Nanobody recognition of a Nocardia LysR substrate-binding domain-containing protein

The target was a LysR substrate-binding domain-containing protein from Nocardia, or possibly one domain of it. Its binding site joined a largely nonpolar helical surface to strands bearing a pair of glutamates.

Target sequence: MRHQPTALGWVETEVSDAPMWDRAQVRRLARHLGYVVVWPEPSVIPLVDQVRAADVDVVITPSPGHLSPLVLNAVLYVAEIETCSPRLSFARWTALREGVFA

Starting nanobody sequence: QVQLQESGGGLVQAGGSLRLSCAVSGSTVSNYWIGWYRQAPGKQREFVASIVGESYTYYRDSVKGRFTISRDNAKNTVYLQMNSLKPEDTAVYYCNAILIRTGYTRKGGNYWGQGTQVTVSS

Every structure and outcome here was computed, and none was measured. Numbering is sequential along each chain and follows no antibody scheme.

Initially, binder W33 in CDR1 lay against target P64, L72 and F90, while framework residues Y37 and F47 covered target P69. In CDR3, R101 formed salt bridges with target E80 and E82. Each variant was made from the parent, the best design at the time, and compared with it.

With I98K, the binder's predicted hold on the target loosened. This CDR3 isoleucine had rested on target L72 and N73, and the variant could not be placed reliably. A charge was probably unwelcome beside the leucine.

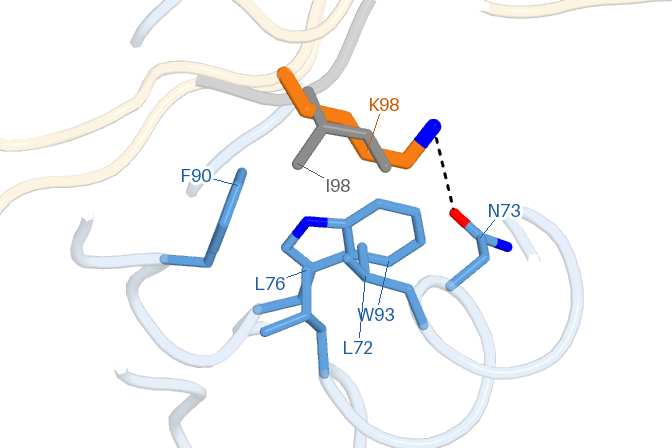
I98K near target L72, N73 and F90, with the old side chain gray, the new one orange and target residues blue. Dashes in these pictures mark polar contacts in a single prediction; the discussion ignores those that don't recur across predictions.

The Y56E and N110D variant was a weaker predicted binder than the parent. Binder Y56 had contacted target P86, and binder N110 had hydrogen-bonded to target N73 and leaned on W93. No dependable pose emerged, and either new carboxylate could have been responsible.

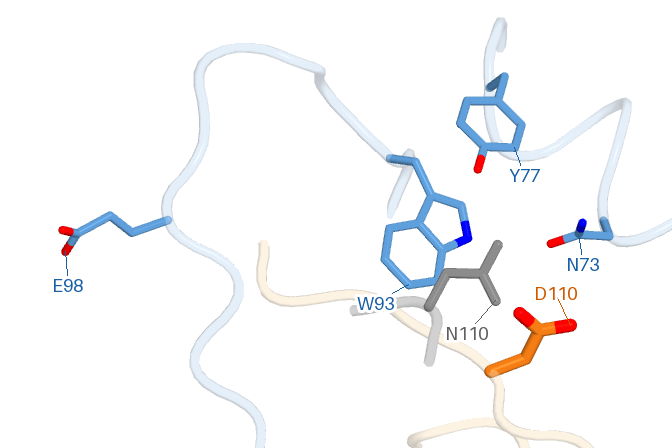
N110D beside target N73, Y77, W93 and E98.

For N96A with G108Q, modelled binding deteriorated. Both CDR3 residues had been marginal, N96 grazing target N73 and G108 grazing target A91 and W93. The variant's placement was uncertain, and such faint contacts did not explain the loss.

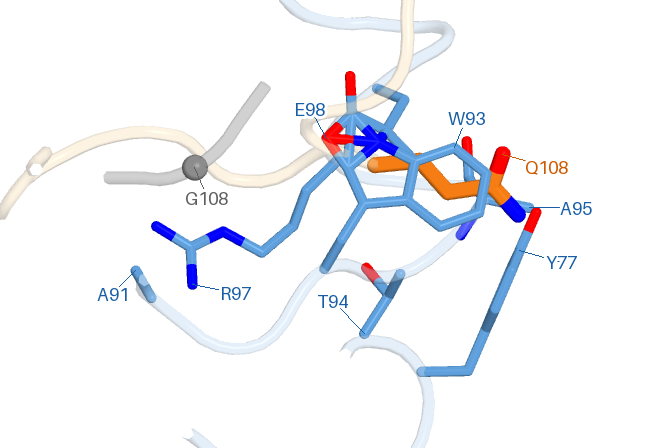
G108Q laid onto the parent's pose, near target A91, W93 and T94.

With Y56R and L99D, the computed grip slackened. The pair removed the CDR2 ring that met target P86 and put a charge where leucine had brushed target F90. Lost nonpolar contact was a plausible cause, though no trustworthy pose supported it.

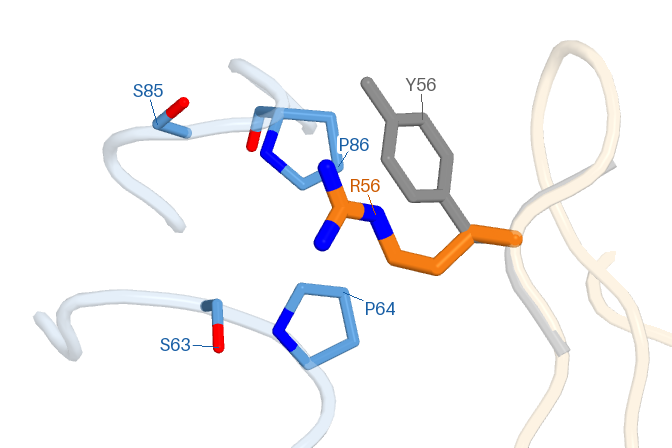
Y56R laid onto the parent's pose, near target S63, P64 and P86.

The L99F variant was predicted to be neither stronger nor weaker, and was not kept. Like leucine, phenylalanine only skimmed target F90, so the larger side chain apparently found nothing more to cover.

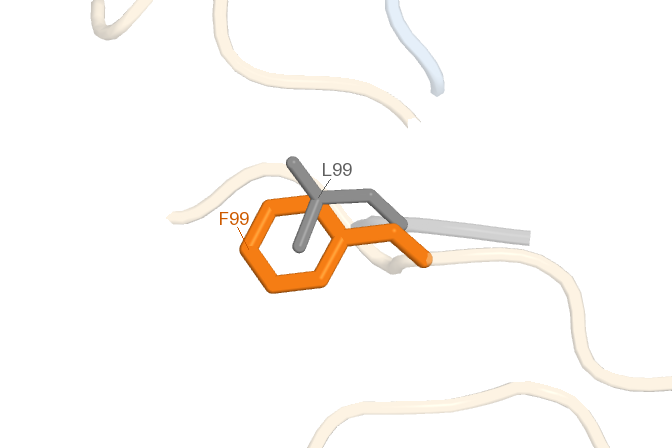
L99F, with no target residue close enough to be drawn.

For V52F, predicted binding declined. The CDR2 valine had fitted against target P64 and L88, whereas the variant found no convincing pose. An aromatic ring may have been too bulky for that space.

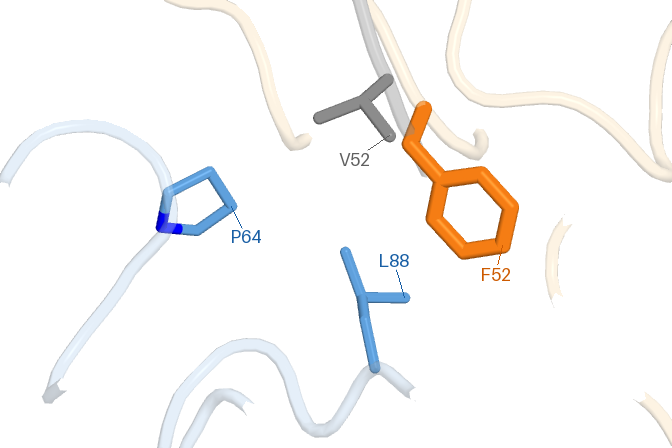
V52F beside target P64 and L88.

With R106P and K107H, the modelled hold tightened, and this variant became the parent. Both CDR3 positions touched target A91 only lightly before and after, so contacts did not account for the gain. Proline may have stiffened the loop, or shedding positive charge may have helped.

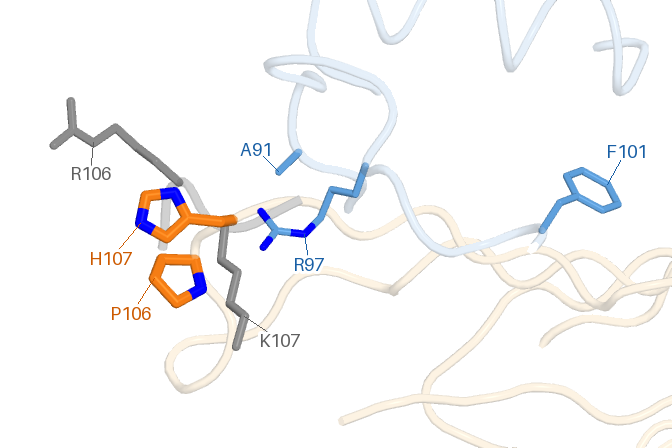
R106P and K107H near target A91, R97 and F101.

The V52L and Y111E variant was a far weaker predicted binder. V52 had adjoined target P64 and L88, while binder Y111 had no stable partner, and the new complex was poorly defined. Crowding at position 52 would agree with V52F, but the glutamate could also have contributed.

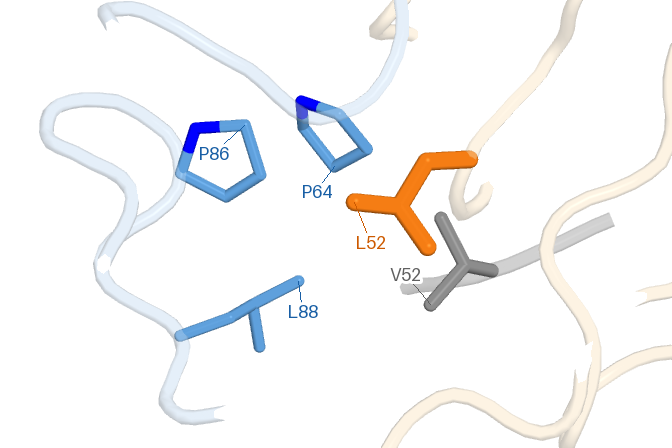
V52L beside target P64, P86 and L88.

For Y58P with R101N, computed binding deteriorated sharply. Binder Y58 had covered target P64 and G65 and hydrogen-bonded to the G65 backbone. R101, besides its salt bridges, had hydrogen-bonded to target S89 and lain along S89 to A91. No reliable pose remained. Asparagine lacks arginine's charge and reach, and proline can disrupt a strand, so either could have done the damage.

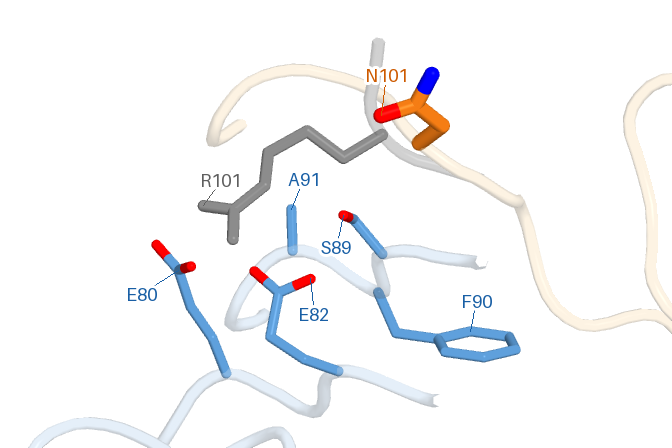
R101N near target E80, E82 and S89 to A91.

With Y58Q and G109Y, the predicted hold grew firmer, and both were carried forward. Q58 kept contact with target G65 but gave up the hydrogen bond and target P64, while Y109, like the glycine, merely grazed target W93. Elsewhere, binder W33 reached target P69, and binder Y56 gained packing and a hydrogen bond with target S63. The benefit may have come from these neighbors settling, and could not be assigned to either substitution.

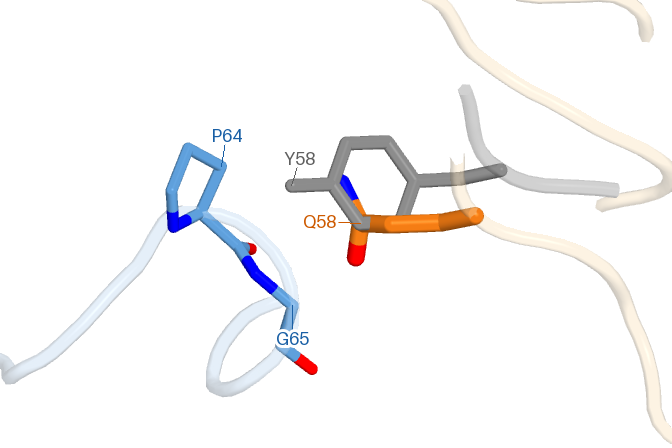
Y58Q beside target P64 and G65.

The L99R and R101K variant was expected to bind more weakly than its parent. Position 99 stayed at the fringe of target F90. K101 preserved the salt bridge to target E80 and the backbone pairing with S89, but lost the E82 bridge and the additional S89 hydrogen bond. Arginine's broad guanidinium group seemed better able to span both glutamates, although L99R may have shared the blame.

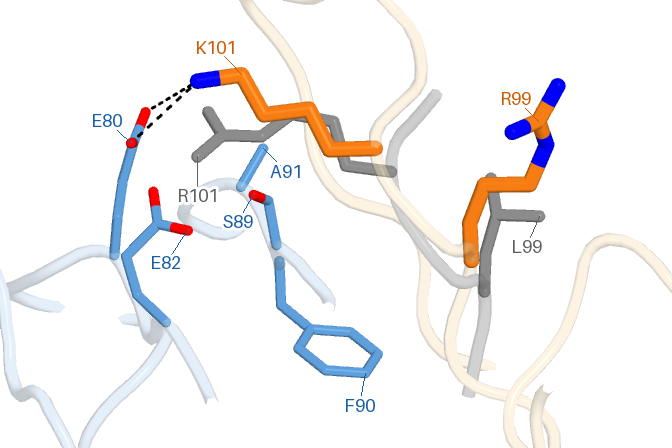
L99R and R101K with target E80, E82, S89 and F90.

For W33V with G108Q, predicted binding fell steeply. The tryptophan had spread across target P64, P69, L72 and F90, and the glycine had skirted target A91 to W93. The variant could not be positioned with confidence. Valine probably covered too little of this nonpolar patch, but G108Q had also appeared in an earlier loss.

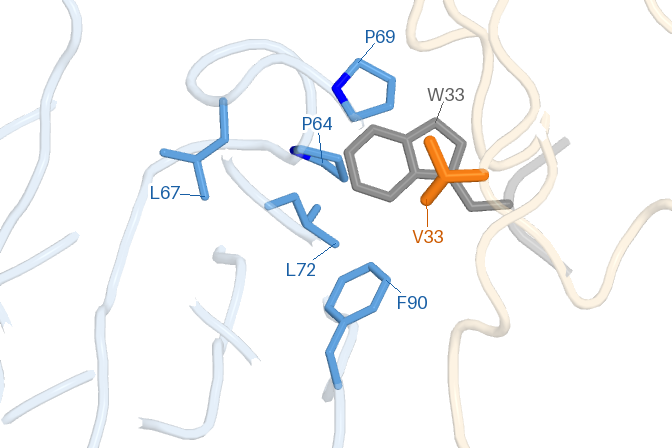
W33V among target P64, P69, L72 and F90.

With G103E, the computed hold tightened, giving a new parent. Neither residue at this CDR3 position made a lasting target contact, yet binder G108 gained a backbone-to-backbone hydrogen bond with target T94. The effect was presumably indirect, with the replacement of a flexible glycine favoring a loop shape suited to that pairing.

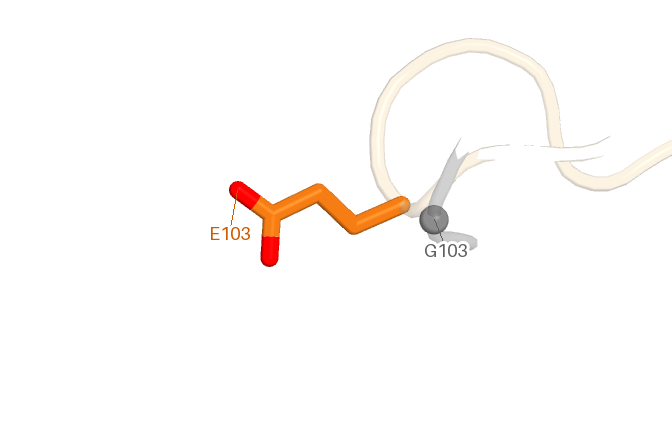
G103E, with no target residue near enough to be shown.

The I98V and Y109P variant was much the weaker binder in the prediction. In the parent, I98 now nestled against target L72, F90 and W93, and Y109 rested on target T94 and L96. The variant had no credible pose. Valine may have underfilled the hydrophobic patch, while proline removed a ring and may have distorted the backbone next to binder G108.

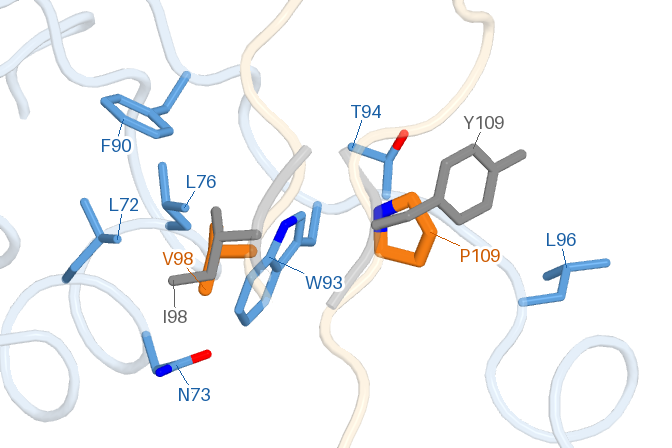
I98V and Y109P with target L72, F90, W93, T94 and L96.

For Y32F with W33M, modelled binding improved, and both were retained. Binder position 32 had no steady partner before or after. M33 kept target F90 but released P64 and L72. Binder I100 also lost target F90, and binder N110 lost its hydrogen bond to target N73. These losses left the gain unexplained, though a flexible methionine might have eased the fit.

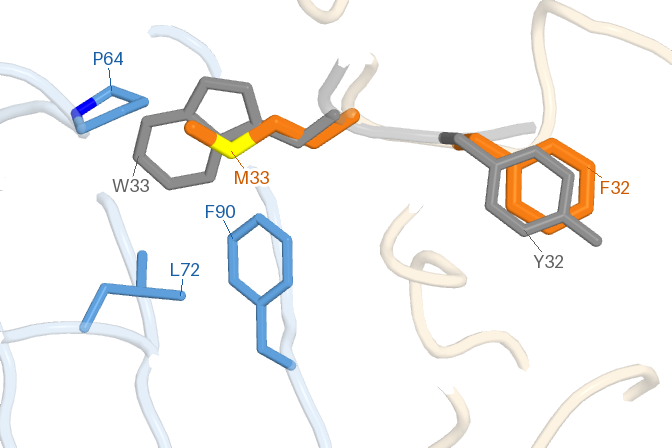
Y32F and W33M near target P64, L72 and F90.

With G108Y, the predicted hold loosened greatly. The glycine backbone had by then been hydrogen-bonded to target R92 and T94. Tyrosine leaned on target R92 and W93 instead, those bonds vanished, and the binder shifted, with its Q58 leaving target G65. A side chain here probably obstructed the close approach of the backbones, a reading consistent with both G108Q variants.

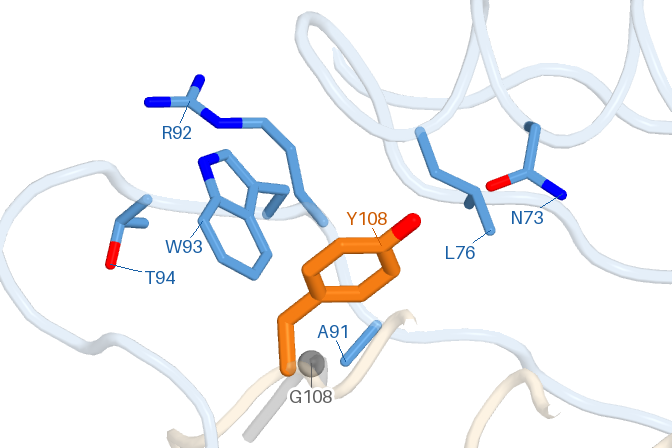
G108Y beside target R92, W93 and T94.

The best design overall carried Y32F, W33M, Y58Q, G103E, R106P, K107H and G109Y. It was predicted to bind far better than the starting nanobody, with moderate confidence in the modelled interface.

Final sequence: QVQLQESGGGLVQAGGSLRLSCAVSGSTVSNFMIGWYRQAPGKQREFVASIVGESYTQYRDSVKGRFTISRDNAKNTVYLQMNSLKPEDTAVYYCNAILIRTEYTPHGYNYWGQGTQVTVSS

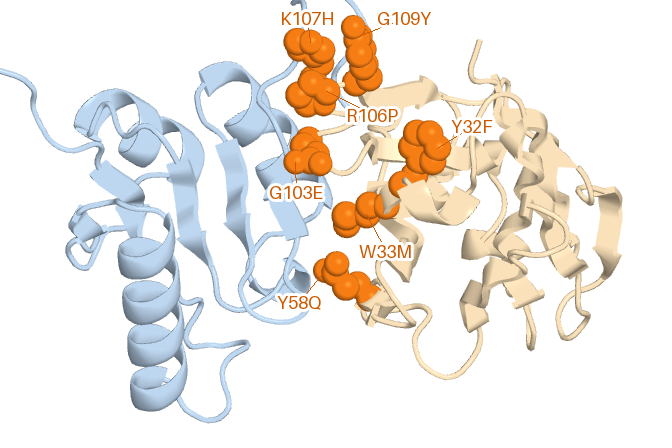
The final complex, with the target pale blue, the binder pale orange and side chains that differ from the start as orange spheres.

The predictions favored a nonpolar binding face with specific polar anchors. Binder M33 and I98 covered target F90, V52 and I100 met target L88, and Y37 and F47 lay on target P69, although the last three binder positions were never varied. The anchors were an arginine at 101 spanning target E80 and E82, a tyrosine at 56 hydrogen-bonding to target S63 and G65, and a glycine at 108 pairing with the target backbone at R92 and T94. Glutamate at 103 helped without steady contact, while P106 with H107, Q58 with Y109, and F32 with M33 were favored as pairs.

The clearest things to avoid, by these predictions, were lysine at binder position 98 and an aromatic ring at 52 or 108. Less certainly, because the substitutions came in pairs, they also disfavored replacing R101, a charge at 56 or 99, valine at 33 or 98, and proline at 58 or 109.